Q: The target is a protein known as a tail component. Its sequence is: MKSLNSKLKAFAELLKRVSTNEIYHYDATGDKGDRYIVWQEEGESDSLFLDNQHDEIVLKGSLDIYTKVEFDDLVDEVIDLFHKNTVSFNLISVDYETNSNYIHYSFDWEY

The starting design is a 70-residue minibinder: SAERQKALVSFAQQVLARMRAQDPNQSTMGLARELQERFEEYEAVKASGDEGAEQAFIDASAEELIEENQ

Computed backbone of the complex, before any changes:
């Protein structure tokens, strides 16, 4: 049985496969480049309380892509990564961040 | 440019809204690729001022993504 910590580490390792090394857990700090990802786990306590013999621990979270690159391949890289690794996800929103001029893609995910 | 990026976001938002009106759980696999392939045509349709043509273009884009994810 995988622990929540081992699932968290596995998810973090998946994200390293994309074409940016600017991947921040919880908060982006310092000087950010043209493309970066912020992610966090959410709702893991609720998963622990749904224990019966057929339930598995499900790690839930969010992932945000911030990019100044038009039609950034990073977006499709994340979607493809999730699909290939059986990560359930939804693209929740696409927004333009007027103060920073990033295009912002927001995902919810379950692993 | 900021204006082009805002148009891209507006197109993406409208395609997503149409896909979710059909199925709130609709997969969005391929969305960025489809937007990239269709955005220049979308810009031309939007510039024409024909709101019906614009909506039809958004609907067609969403319908292609829905079909690809069936």
């Amino acid at each position: 049985m995988k622990s929540l910590n081992s699932k968290l580490k596995a998810f973090a390792e998946l994200l390293k496969r994309v074409s940016t090394n600017e991947i921040y857990h919880y908060d982006a700090t310092g000087d950010k480049g043209d493309r970066y990802i912020v992610w966090q786990e959410e709702g893991e306590s609720d998963s622990l309380f749904l224990d019966n013999q057929h339930d598995e621990i499900v790690l839930k979270g969010s992932l945000d892509i911030y990019t100044k690159v038009e039609f950034d391949d990073l977006v499709d890289e994340v979607i493809d990564l999730f699909h290939k690794n059986t990560v359930s996800f939804n693209l929740i929103s696409v927004d333009y961040e007027t103060n920073s001029n990033y295009i912002h893609y927001s995902f919810d995910w379950e692993y | 440019s900021a204006e082009r990026q805002k148009a891209l976001v507006s197109f993406a938002q409208q395609v997503l809204a149409r896909m979710r009106a059909q199925d709130p759980n609709q997969s969005t696999m391929g969305l960025a690729r489809e937007l990239q392939e269709r955005f220049e045509e979308y810009e031309a349709v939007k510039a024409s001022g024909d709101e019906g043509a614009e909506q039809a273009f958004i609907d067609a884009s969403a319908e292609e993504l829905i079909e690809e994810n069936q």

Where do they meet?

A: The site spans target strands carrying L91, V94, Y96 and I103, a loop with K68, E70 and F71, and a helix with D76 and H83. The binder covers it with two helices and their connecting loop. All structures and outcomes here are computed, not measured.

Q: Is M29->N expected to increase affinity?

A: No change is expected, so the start remains the parent, the design that mutations build on. Methionine in this loop rests against target I79 and H83, while asparagine only grazes H83, suggesting that this packing adds little.

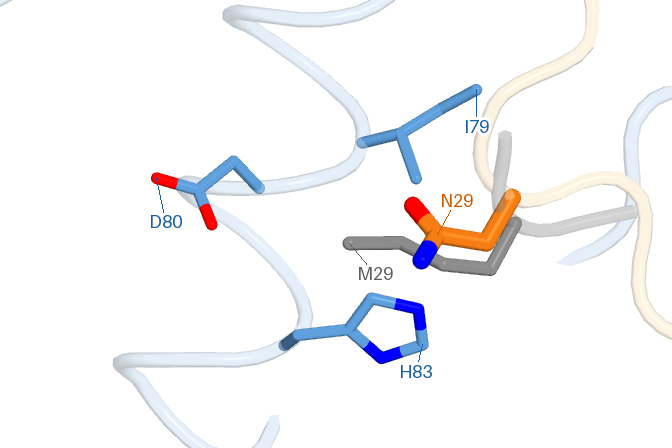
M29->N beside target I79, D80 and H83, with the old side chain gray, the new orange and target residues blue. Each close-up shows one of several predicted models, with close polar atoms joined by dashes; the text follows the consensus of the predictions, so the two can differ.

Q: What is the net effect of L8->I?

A: A large predicted gain in binding, making this mutant the parent. On helix 1, leucine touches target F71; isoleucine, branched nearer the backbone, also reaches E70. Binder S27 gains a hydrogen bond to target H83, as do the L31 and A32 backbones to target D76. Despite some lost contacts, the whole binder may seat better.

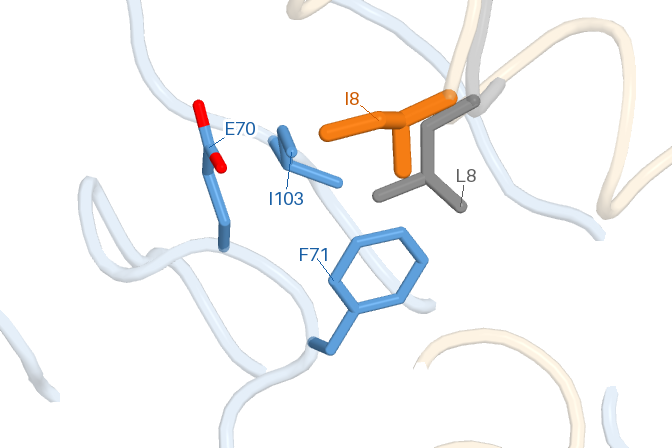
L8->I beside target E70, F71 and I103.

Q: Assume A32->H is introduced. Is binding predicted to drop?

A: Yes, a drop is predicted. On helix 2, alanine meets target F71 and D76. Histidine adds V75 and Y105, but binder S27 and L31 lose their hydrogen bonds, perhaps displaced by the ring's bulk.

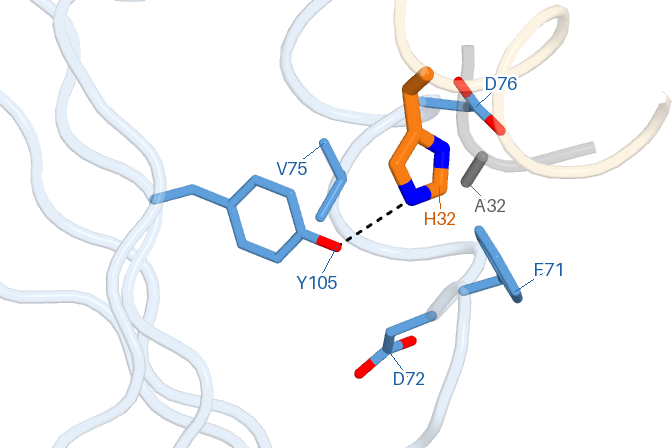
A32->H beside target F71, V75, D76 and Y105.

Q: Is R4->K expected to increase affinity?

A: No; a large decrease is expected. Lysine keeps the salt bridge from helix 1 to target E70, so local contacts don't explain it. Farther away, the binder loses its contacts with target H83.

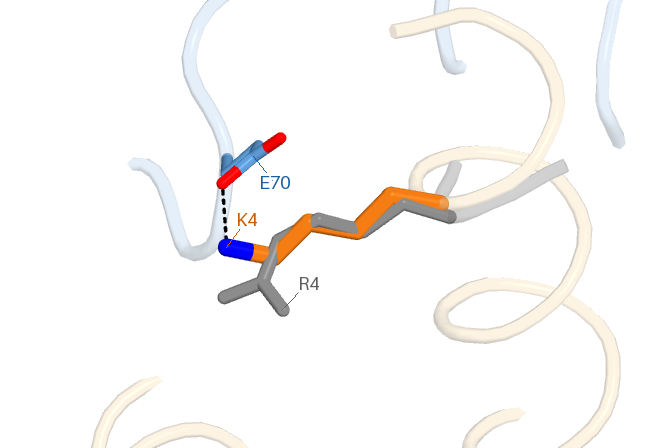
R4->K beside target E70.

Q: What is the net effect of Q13->Y?

A: A large predicted loss. Glutamine on helix 1 hydrogen-bonds to the target's V94 backbone, which a bulky ring may be unable to do. The mutant has no reliable placement.

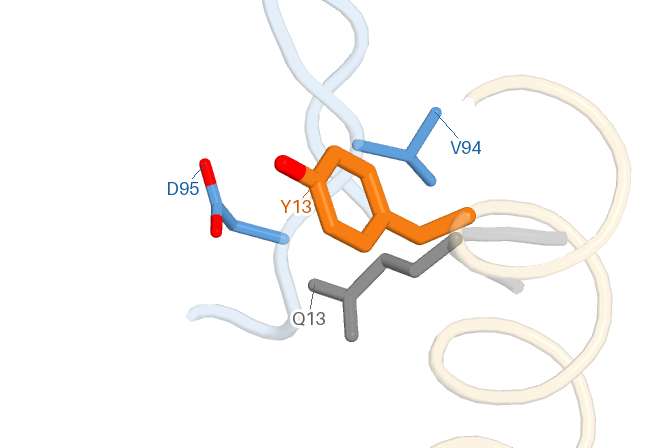
Q13->Y overlaid on the parent's pose, beside target V94 and D95.

Q: With L31->K, is binding predicted to drop?

A: Yes, a steep drop is predicted. L31 on helix 2 bonds to target D76 through its backbone. Lysine could in principle do likewise, but the mutant cannot be placed confidently, leaving the cause unclear.

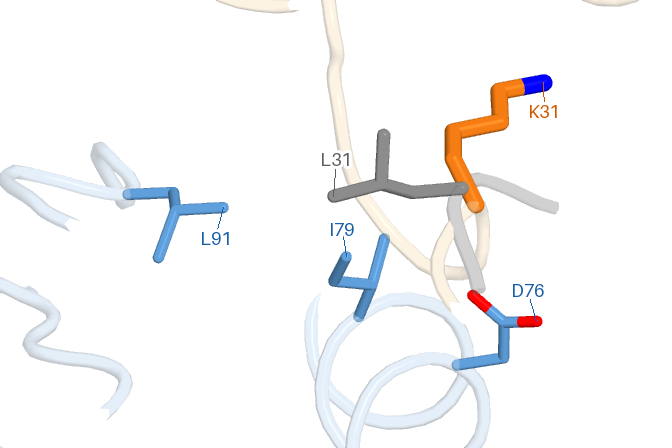
L31->K overlaid on the parent's pose, beside target D76, I79 and L91.

Q: Should R4->F raise affinity?

A: No; a large decrease is expected. Uncharged phenylalanine cannot replace the salt bridge to target E70 and finds no lasting partner. The binder shifts, losing contact with target H83.

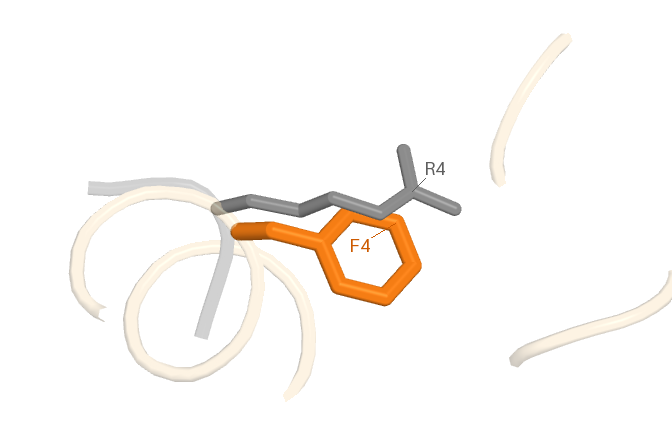
R4->F, with the parent overlaid on the mutant's pose.

Q: What do Q13->W and M29->T do together?

A: Predicted binding falls sharply, with no trustworthy pose. In the parent these positions meet the target's V94 backbone and H83. Tryptophan may repeat tyrosine's trouble at 13, but neither mutation is isolated.

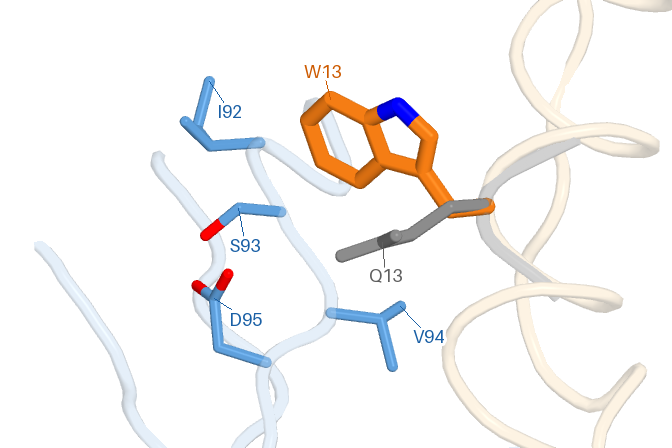
Q13->W overlaid on the parent's pose, beside target I92, S93, V94 and D95.

Q: Assume L16->F and L31->D. Does binding drop?

A: Yes, a large drop is predicted, with the binder lying differently. Position 16 on helix 1 leaves target L91 for V94, D95, Y96 and I103. Position 31 loses target D76 and only brushes a strand. Ring bulk or repulsion between aspartates could contribute.

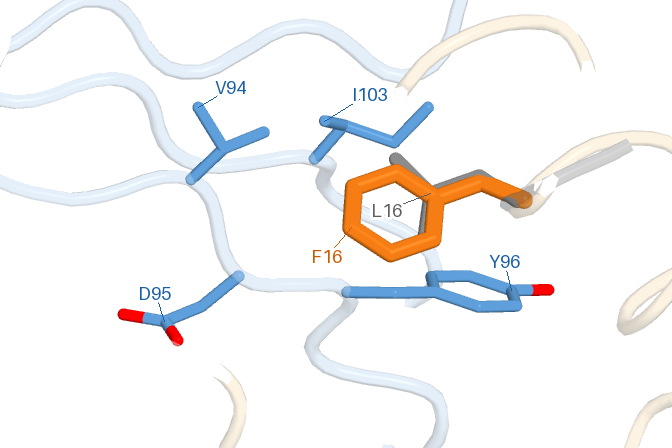
L16->F beside target V94, Y96 and I103, with the parent overlaid on the mutant's pose.

Q: Is A32->L expected to increase affinity?

A: No; a decrease is expected. Leucine keeps alanine's contacts and adds target V75 and Y105, yet binder S27 loses its bond to target H83. As with histidine, extra bulk seems to cost more than it earns.

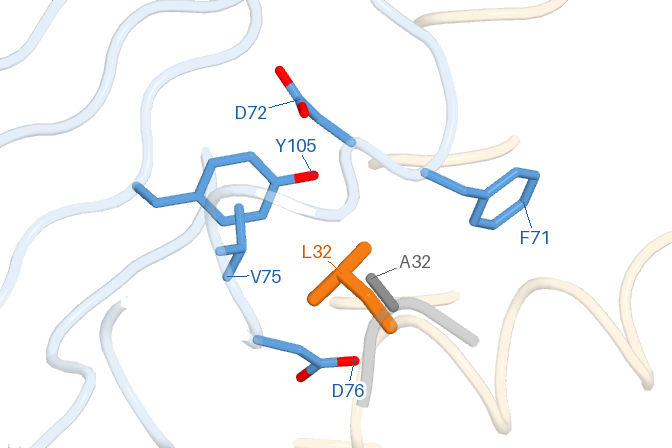
A32->L beside target F71, V75, D76 and Y105.

Q: What is the net effect of V9->I?

A: A large predicted loss. Valine on helix 1 nestles among target V94, D95, Y96 and I103. Isoleucine meets V75, I79, L91 and F107 in another pose, suggesting that the original niche cannot take an extra carbon.

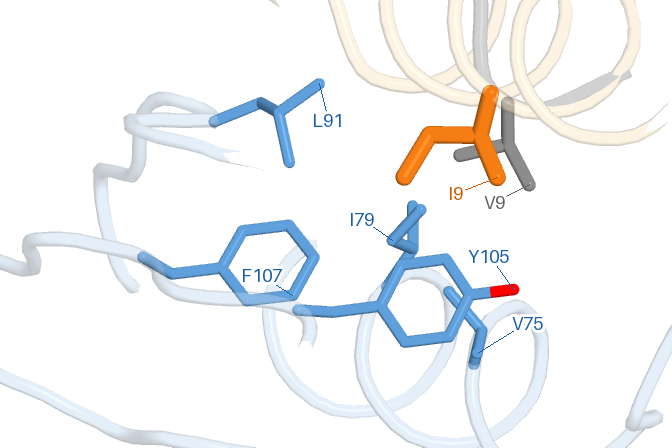
V9->I beside target V75, I79, L91 and F107, with the parent overlaid on the mutant's pose.

Q: Given S27->D and L35->Q, does binding drop?

A: Yes, it is predicted to fall steeply. The loop serine's bond to target H83 and the helix 2 leucine's packing against target F71 both disappear. The binder sits differently, with neither replacement holding a contact, and either could be responsible.

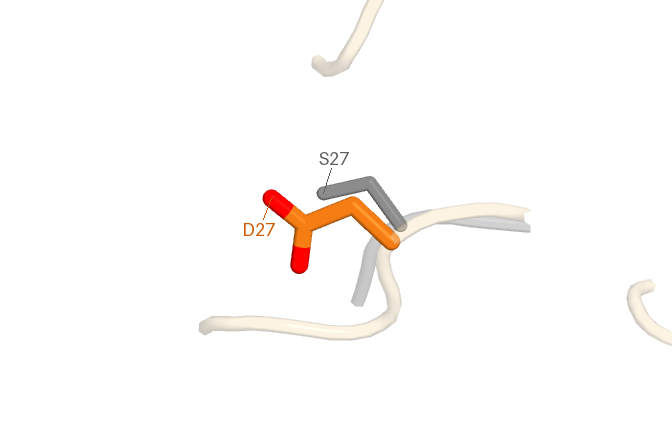
S27->D, with the parent overlaid on the mutant's pose.

Q: Should I8->L with Q13->R raise affinity?

A: No; a large decrease is expected. The binder shifts, taking position 8 from target E70 and F71 to L91. Position 13 trades the target's V94 backbone for F71, Y105 and the D72 backbone. Reverting isoleucine may account for much of the loss.

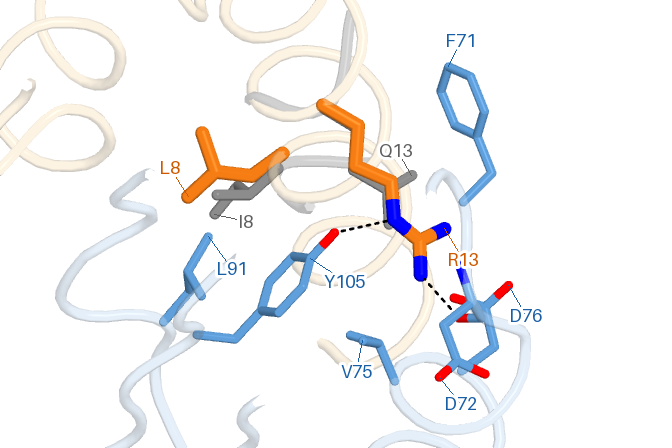
I8->L and Q13->R beside target F71, D72, L91 and Y105, with the parent overlaid on the mutant's pose.

Q: What is the net effect of Q5->Y with G30->N?

A: A predicted gain, and this mutant becomes the parent. Glutamine on helix 1 touches target Y96 and I103. Tyrosine's broad ring keeps both and adds K68, E70 and N101, with a hydrogen bond to the K68 backbone. Binder A2 also reaches target Y96. Loop position 30 only skims target D76, before and after.

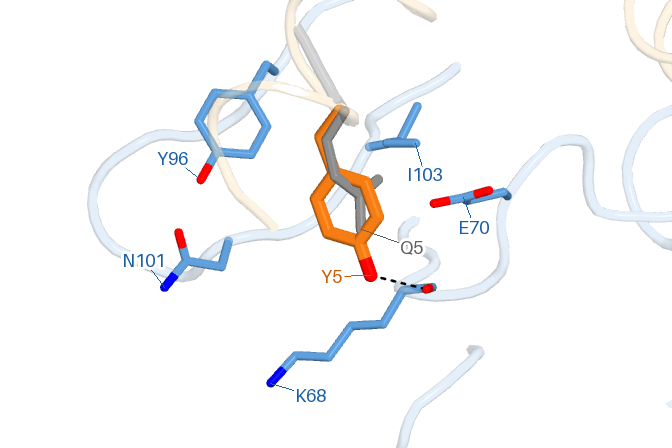
Q5->Y beside target K68, E70, Y96, N101 and I103.

Q: Assume N30->G. Is binding predicted to drop?

A: No, it is predicted to stay level, and the parent keeps N30. Either residue scarcely meets target D76. This points to tyrosine as the source of the preceding gain.

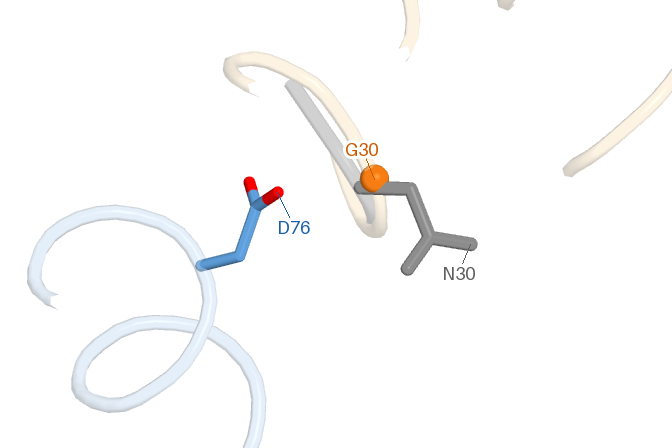
N30->G beside target D76.

Q: Are Y5->M and I8->L expected to increase affinity?

A: No; a large decrease is expected. Methionine, lacking a hydroxyl, loses the bond to target K68, along with contact to N101. Leucine leaves target E70 and F71 as the binder shifts. Their shares of the loss cannot be separated.

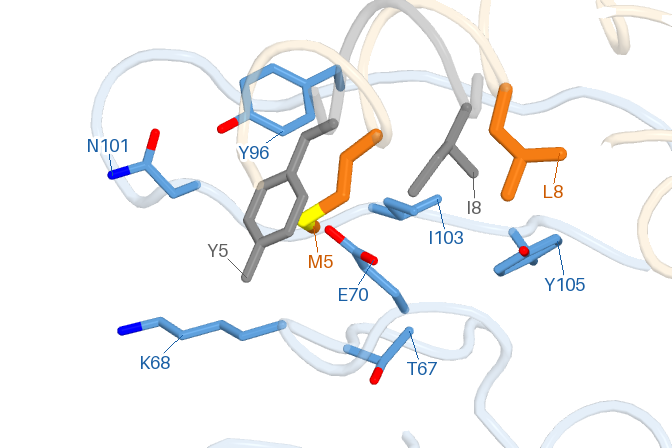
Y5->M and I8->L beside target K68, E70, Y96, N101 and I103.

Q: What is the net effect of R4->E with L35->Q?

A: A large predicted loss. The pose changes, and these positions lose target E70 and F71 without finding stable partners. Glutamate plausibly repels E70, and polar glutamine may suit F71 poorly, but neither is tested alone.

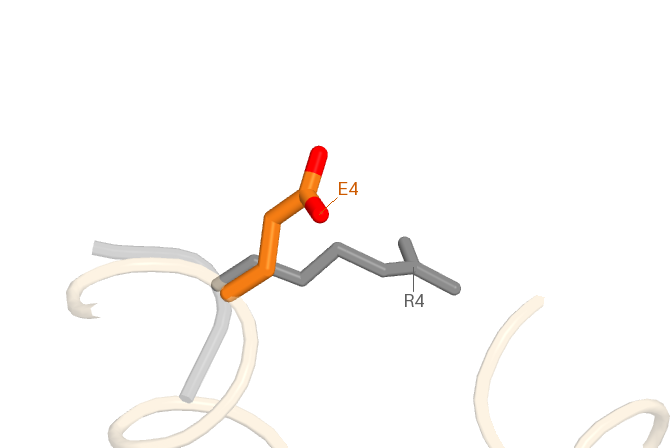
R4->E, with the parent overlaid on the mutant's pose.

Q: Which design ranks highest overall?

A: The one carrying L8->I, Q5->Y and G30->N, predicted to bind far better than the start, with a confidently modelled interface: SAERYKAIVSFAQQVLARMRAQDPNQSTMNLARELQERFEEYEAVKASGDEGAEQAFIDASAEELIEENQ

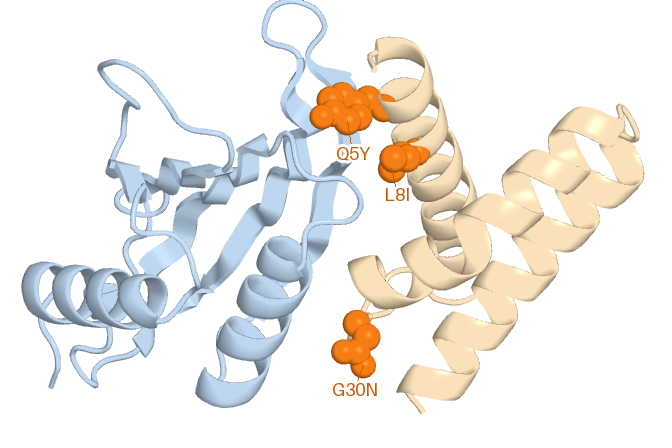
The whole complex, with the target pale blue, the binder pale orange and side chains that differ from the start as orange spheres.

Q: What does this target want from a binder?

A: On helix 1, the predictions favor arginine at 4 against target E70, tyrosine at 5 between K68 and Y96, isoleucine at 8 on E70 and F71, valine at 9 on the strands, and glutamine at 13 bonding to the V94 backbone. On helix 2, they favor leucine at 31 and a small alanine at 32, both with backbones bonded to target D76. Paired mutations suggest, less firmly, keeping binder L16, S27 and L35 against target L91, H83 and F71, respectively. Binder positions 29 and 30 appear more tolerant.

The predictions argue against aromatic rings at 13, extra bulk at 9 or 32, charge at 31, and even lysine at 4. Added contacts at one position seem not to pay when they disturb hydrogen bonds elsewhere.